Substitutions in a minibinder against a Halomonas DUF2513 protein

The target, a DUF2513 domain-containing protein from Halomonas (possibly one domain of it): MLKPELVREILQKIGDGEYVGTPLGDLHKQILNNDISGADENEYQKFVYHMDELYDAGLFKTRNLGAQNRWGQSKSVSNTRSYTNVPLLLTPLGAEVLKELNKPKGLERLIQGIRSAGSVTGQEALKYGVKELFRSAIGS

The starting binder, 70 residues long: HYEVEAKVEKKPGYYVIDIRVELNGQTFDIEAIIKENGKNPLLIVDEPYDEEDQERALEIAKEAALRALQ

A model of the two together, with the target as the first chain:
Amino acid sequence: MLKPELVREILQKIGDGEYVGTPLGDLHKQILNNDISGADENEYQKFVYHMDELYDAGLFKTRNLGAQNRWGQSKSVSNTRSYTNVPLLLTPLGAEVLKELNKPKGLERLIQGIRSAGSVTGQEALKYGVKELFRSAIGS
Amino acid sequence: HYEVEAKVEKKPGYYVIDIRVELNGQTFDIEAIIKENGKNPLLIVDEPYDEEDQERALEIAKEAALRALQ
């Protein structure tokens, strides 16, 4: 489930890093209120899901990527929570989306767009959310 | 070694651009959403593909979307 409040929070925390970026470890602490080893499993997987979706949509990137770990989180076959503490940065698209989210009723528009997707989740829900964020206020 | 087609639809405040990329024997159907007067499209691919070819197809689609709006 794509949660609009979490989408805004993740983008905001990444954006707060400005040109230096937000280290992934700091994002873990700010969003999960713990390092990754202490986070509840459901909350951890919710965070990972959102990071995957936002990354795949091109809303943020890492500086100085190693080829293997897209946004720094390890793809463990088993059960280990590990990561590379890379700085995260908004892409220009991510900054545009965050700018709309910070306007009056921005979060409400994202919520409306995501709910209008009618089903699930992932890229389709994000697509409808962004359409509603970008939509001119003139039409209803 | 690729082919690309783009079709633009104007919406209130943004564009939807449907892009088809033919690359390495694969067809990528990509939808771009871009704010009016913006430069940064959101690109959504309909189905997962090979990661390397998908990245290239998304680059092609971004360029095609921006060119179609000029």

The site is mostly helical. Target residues A57, P92, L93, V130 and F134 offer nonpolar surface, flanked by acidic E96 and E100 and basic K127 and K131. The binder meets it with strands 2, 3 and 4 and nearby loops, one of which reaches target S136.

All structures and effects here are computed, with each verdict resting on a model's rating of the predicted interface and not on an experiment. Each mutant is made from, and compared with, the best design so far, called the reference. Substitutions always refer to the binder.

1. What does V16R+K35Y+P41N do to the starting design? Predicted binding is about the same, so the reference stays. The binder adopts a different pose: position 35 on strand 3 trades its salt bridge with target E100 for packing against target S37, and loop residue N41 forms backbone hydrogen bonds with target N79 and R81. Binder R16, on strand 2, finds no lasting partner.

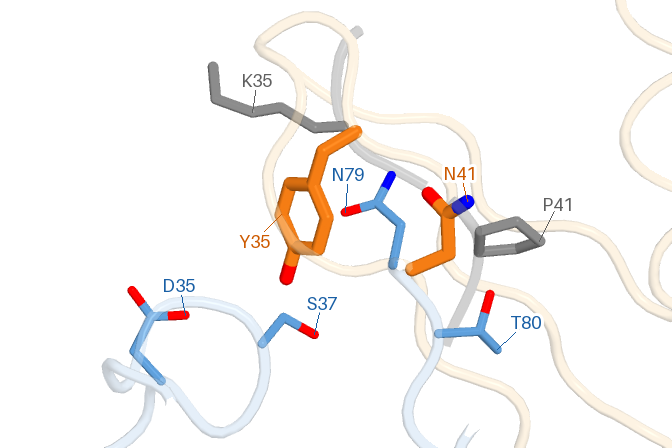
K35Y and P41N near target D35, S37, N79 and T80, with the old binder laid onto the new pose (old side chains gray, new ones orange, target residues blue). These views use one predicted model apiece and draw its polar contacts as dashes; only those that persist from model to model count as bonds in the text.

2. How does K35Y+P41S compare? It too is predicted to be neutral and is not kept. The pose shifts again, with binder Y35 against target S37 and the backbone of binder S41 bonded to that of target R81. Both shifted mutants share K35Y, which suggests that the lysine helps hold the original placement.

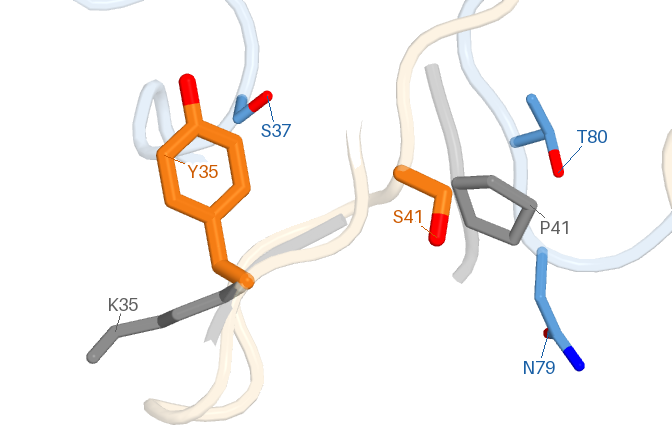
K35Y and P41S near target S37, N79 and T80, with the old binder laid onto the new pose.

3. What happens with I44T alone? It is predicted to stabilize the complex and becomes the reference. On strand 4, isoleucine lies against target Q123 and K127, whereas threonine touches only K127. Reduced contact does not explain the gain, though a more polar side chain may suit these polar neighbors.

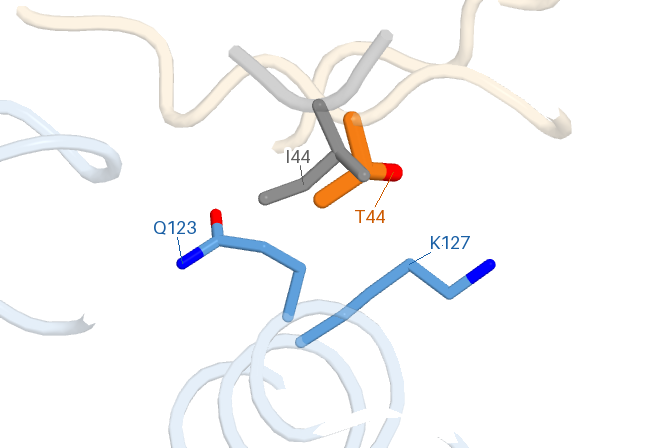
I44T beside target Q123 and K127.

4. What follows from P12S+T44Y? The result is a predicted gain, and both are carried forward. Binder S12 keeps the loop's backbone hydrogen bond with target S136 and adds another bond to that residue's backbone. The larger tyrosine spreads across target Q123, E124 and K127. Either substitution could be responsible.

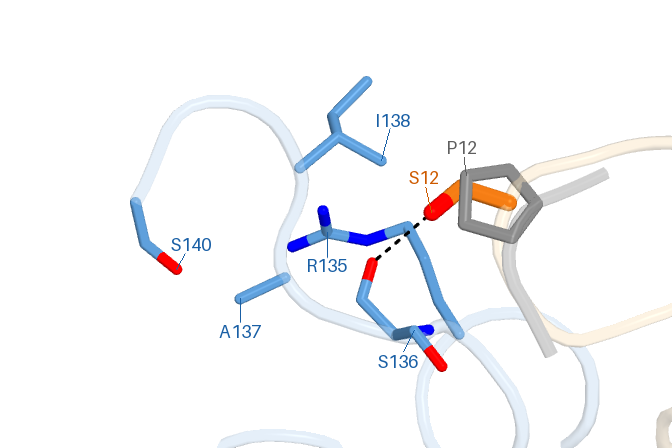
P12S beside target R135, S136, A137, I138 and S140.

5. How does K35E+Y44F+E51Q fare? It is expected to reduce affinity sharply and is dropped. The model cannot place this binder reliably, so reasons must be inferred from the reference. K35E puts a negative charge where lysine pairs with target E100, and Y44F removes a hydroxyl near target Q123, E124 and K127. Binder E51, in helix 1, has no steady contact to lose.

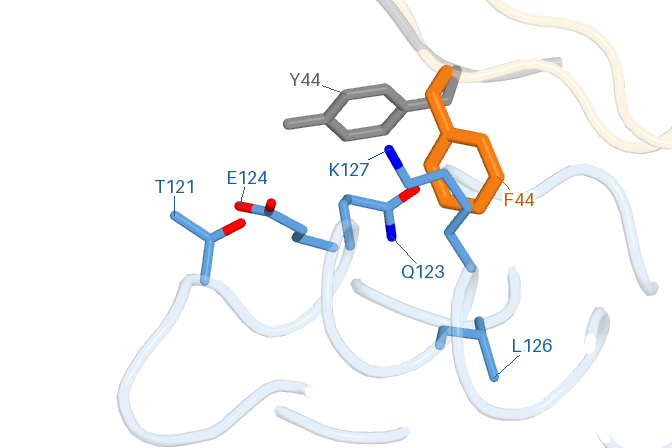
Y44F laid onto the reference pose, near target T121, Q123, E124, L126 and K127.

6. What is the effect of S12N+Y44K? A large predicted loss leaves the reference in place. The binder moves, its residue 12 loses the bonds to target S136, and its K44 rests on target Y83 and N85. Lysine may be unwelcome beside target K127, although this pair does not isolate that effect.

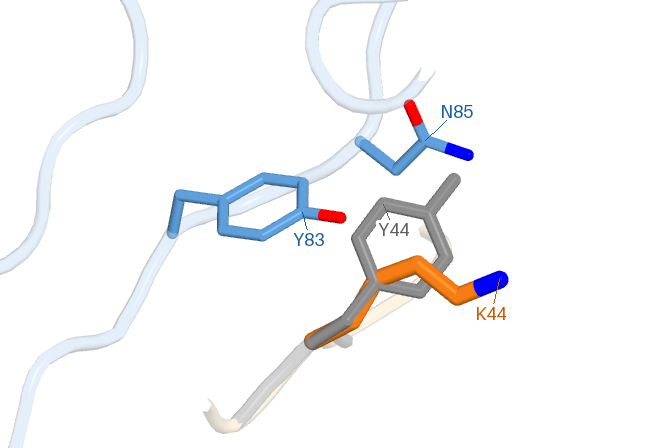
Y44K near target Y83 and N85, with the old binder laid onto the new pose.

7. Where does Y14F+P41S+Y44F lead? It is predicted to destabilize the complex severely, and its placement is uncertain. In the reference, Y14 on strand 2 lies against target K131, F134 and R135, while binder P41 only grazes target L93. Both interface tyrosines lose their hydroxyls, which may matter among polar neighbors, but losing proline could also loosen the loop.

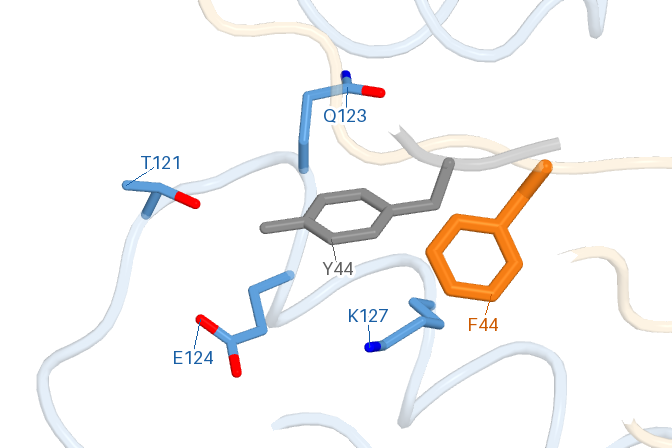
Y44F laid onto the reference pose, near target T121, Q123, E124 and K127.

8. What about R20K? Predicted affinity is essentially unchanged, and arginine stays. This strand 2 substitution preserves the positive charge, and neither side chain makes sustained contact with the target.

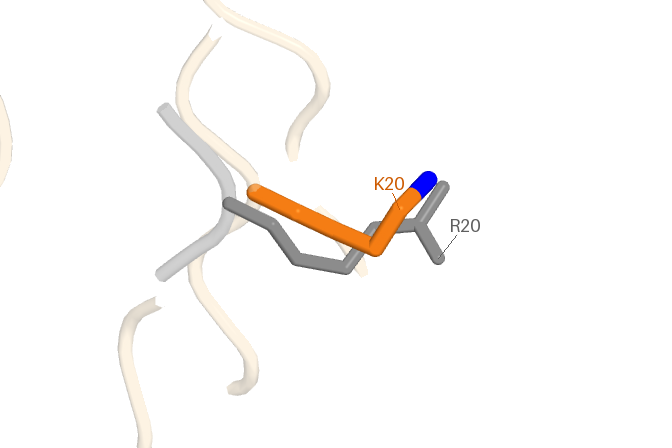
R20K, with no target residue close enough to draw.

9. What comes of E31D+P41Y+L42S? It is predicted to diminish binding greatly, leaving no dependable pose. In the reference, E31 on strand 3 forms salt bridges with target K127 and K131, and L42 on strand 4 nestles against target A57, L93, K127 and V130. Aspartate may fall short of the lysines, and serine would cover little of the nonpolar patch. The bulky loop tyrosine's contribution is unclear.

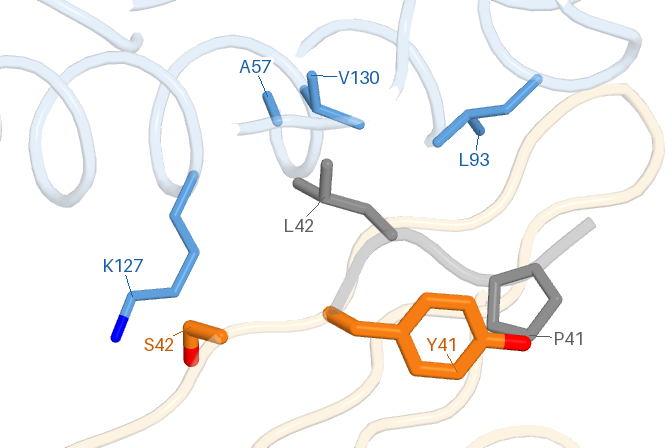
L42S and P41Y laid onto the reference pose, near target A57, L93, K127 and V130.

10. How does the complex respond to N37G+G38S? The pair is expected to enhance affinity and becomes the reference. Binder G38 only brushes target E96, whereas serine hydrogen-bonds to it. Binder position 37 has no steady contact before or after, though a flexible glycine might help the loop position the serine.

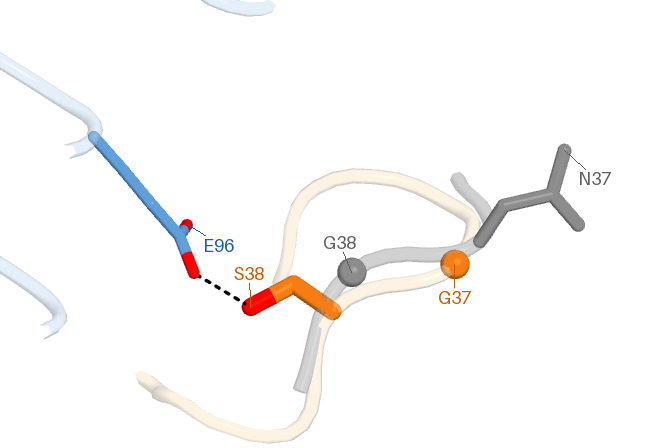
G38S and N37G with target E96.

11. What does I33V+N40S change? Modelled binding stays about level, and neither is kept. On strand 3, valine retains target K131 but loses K127 and F134. In the loop, serine keeps target P92 and L93 but gives up the packing and hydrogen bond with E96. Those contacts appear dispensable in this setting.

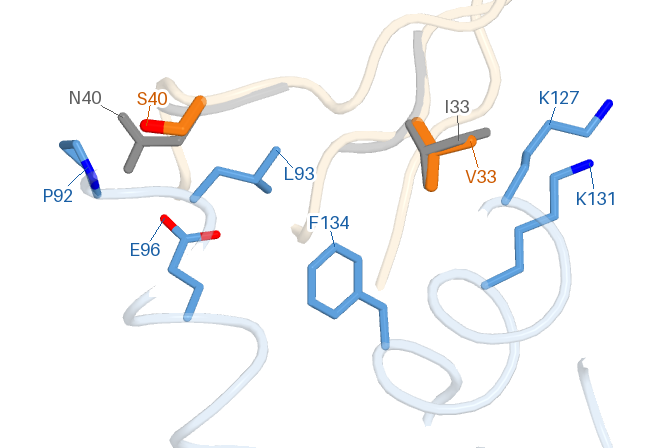
N40S and I33V near target P92, L93, E96, K127, K131 and F134.

12. And S12Q+N40I+Y44R? This mutant brings a steep predicted loss. In its altered pose, binder Q12 is parted from target S136, binder I40 leaves target P92, L93 and E96 for T80 and R81, and binder R44 lands on target Y83 and N85. The resemblance to Y44K suggests that positive charge at 44 fits the original site poorly.

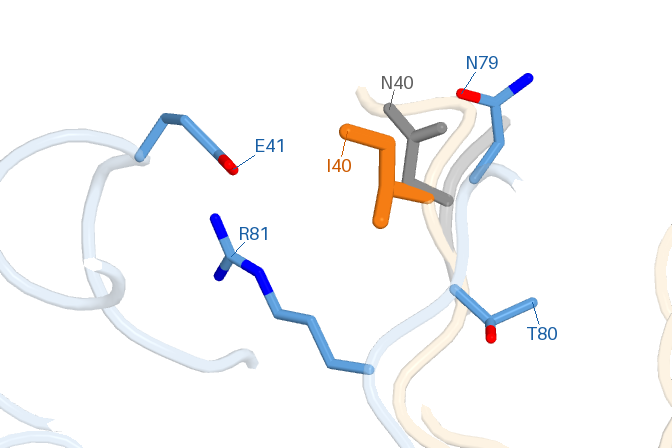
N40I near target E41, N79, T80 and R81, with the old binder laid onto the new pose.

13. What results from K35A+L42S? It is predicted to destabilize the complex strongly, and no trustworthy pose emerges. Alanine cannot reproduce the lysine's salt bridge to target E100 and offers less surface to target F134. Serine gives up leucine's nonpolar bulk beside target A57, L93 and V130. Both losses plausibly contribute.

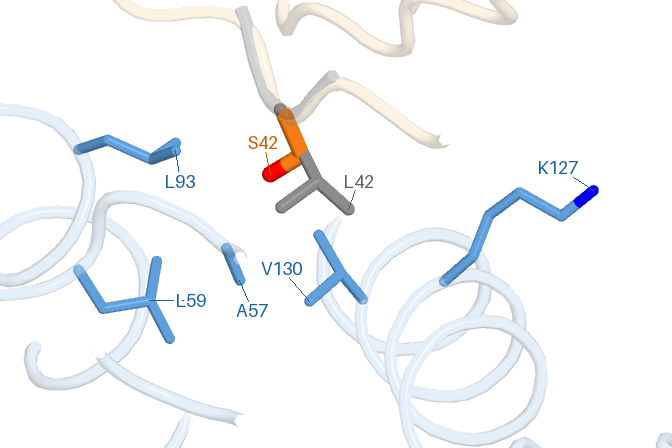
L42S laid onto the reference pose, near target A57, L59, L93, K127 and V130.

14. How does K35R+S38K+L42A perform? Expected affinity falls far below the reference, and the binder's position is unresolved. Arginine preserves the charge facing target E100, so suspicion falls more on losing the serine bonded to target E96 and shrinking the leucine beside target L93 and V130. None is tested alone.

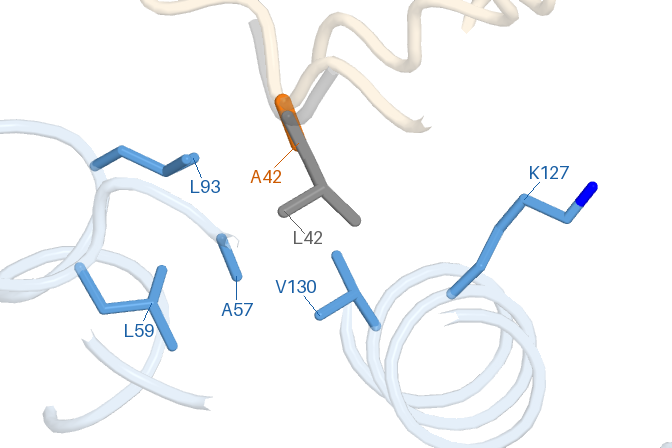
L42A near target A57, L59, L93, K127 and V130.

15. What does S12Q+I34V+L42F bring? It is predicted to boost binding, and all three enter the reference. Binder F42 keeps target A57, L93, K127 and V130 and also reaches L126, suggesting that the ring fills the patch better. Binder Q12 retains only the backbone-to-backbone bond with target S136, and position 34 on strand 3 still has no steady contact. Binder K35 also gains packing against target E100. L42F is a plausible, unisolated cause.

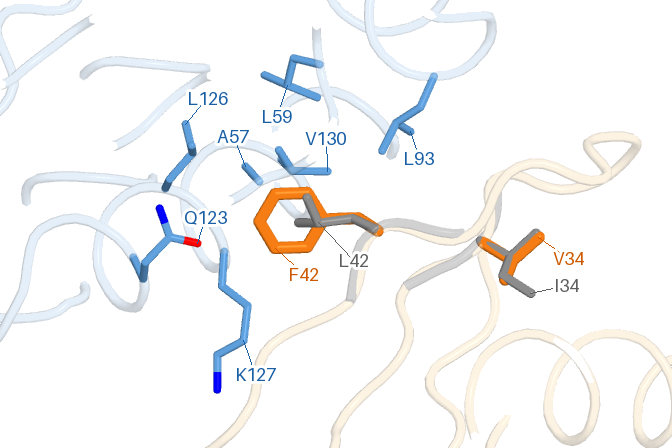
L42F and I34V near target A57, L59, L93, Q123, L126, K127 and V130.

16. What happens with Q12P+K35P? The predicted loss is large, with no reliable placement. Proline at 12 supports the bond to target S136 in the starting design, making K35P the likelier cause. It removes the partner of target E100 and F134 and may distort strand 3, since proline lacks a backbone NH.

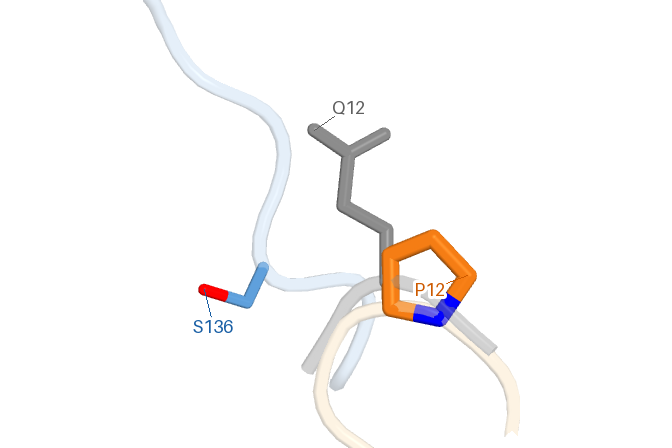
Q12P beside target S136.

17. How does Q12N+Y44F turn out? It is predicted to diminish binding markedly, and the pose is indeterminate. Binder position 12 holds target S136 through its backbone, as asparagine could in principle do. Every mutant containing Y44F fares badly, hinting that the ring needs its hydroxyl beside target Q123, E124 and K127. However, Y44F never appears alone, and the reference shows no hydrogen bond to explain it.

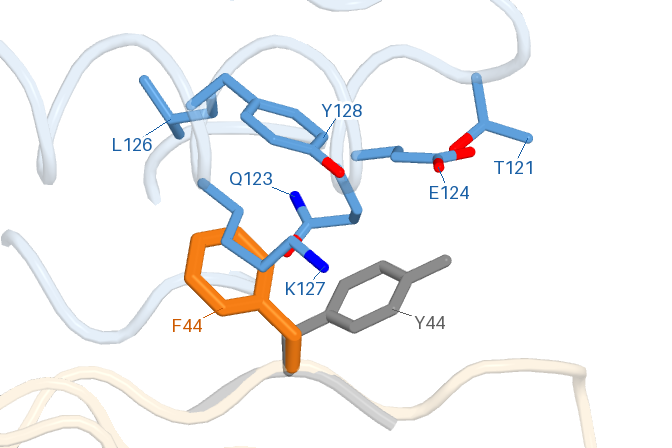
Y44F laid onto the reference pose, near target T121, Q123, E124, L126, K127 and Y128.

18. What does E31P+I33M+K35Q do? It is expected to reduce affinity greatly, and the model settles on no clear pose. These strand 3 substitutions remove the charges paired with target K127, K131 and E100 and reshape the side chain against target K131 and F134. Lost salt bridges and a proline within the strand are both plausible causes.

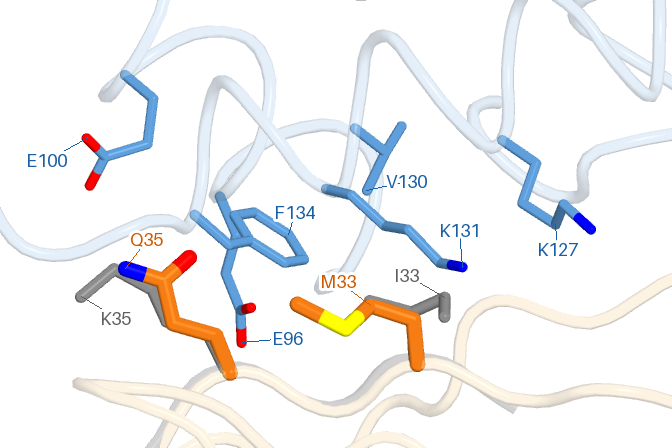
I33M and K35Q laid onto the reference pose, near target E96, E100, K127, V130, K131 and F134.

19. What is the outcome of G13Q+Y44N? It is predicted to destabilize the complex heavily, without a credible pose. Binder G13 lightly touches target F134 and S136, and glutamine may crowd or strain that loop. Asparagine is probably too small to span target Q123, E124 and K127 as tyrosine does.

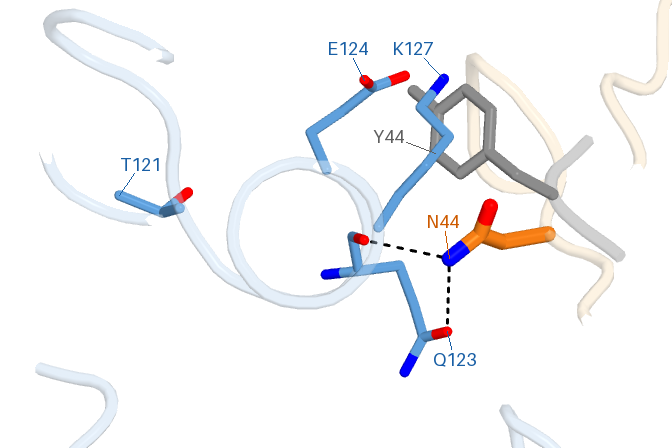
Y44N near target T121, Q123, E124 and K127.

The best design is mutant 15, which carries P12Q+I34V+N37G+G38S+L42F+I44Y relative to the start. It shows a large predicted gain over the starting binder, and its interface is modelled with confidence.

Its sequence: HYEVEAKVEKKQGYYVIDIRVELNGQTFDIEAIVKEGSKNPFLYVDEPYDEEDQERALEIAKEAALRALQ

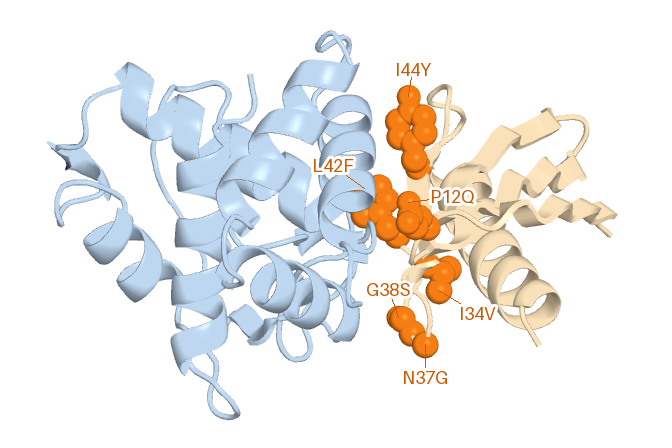
The final complex, with the target pale blue, the binder pale orange and side chains that differ from the start as orange spheres.

What does this target want from a binder? The predictions favor a large nonpolar side chain at binder position 42, with phenylalanine covering target A57, L93, L126, K127 and V130, and a tyrosine at 44 across target Q123, E124 and K127. They favor complementary charges on strand 3: binder E31 for target K127 and K131, and binder K35 for target E100. Binder Y14 and I33 supply packing on target K131 and F134, while the small polar binder residues S38 and N40 bond to target E96. Binder position 12 holds target S136 through its backbone as proline, serine or glutamine.

The predictions argue against small side chains at 42, against phenylalanine, asparagine or positive charge at 44, and against prolines or reversed charge at the salt bridges of strand 3. These warnings are inferences, since each comes from mutants carrying several substitutions.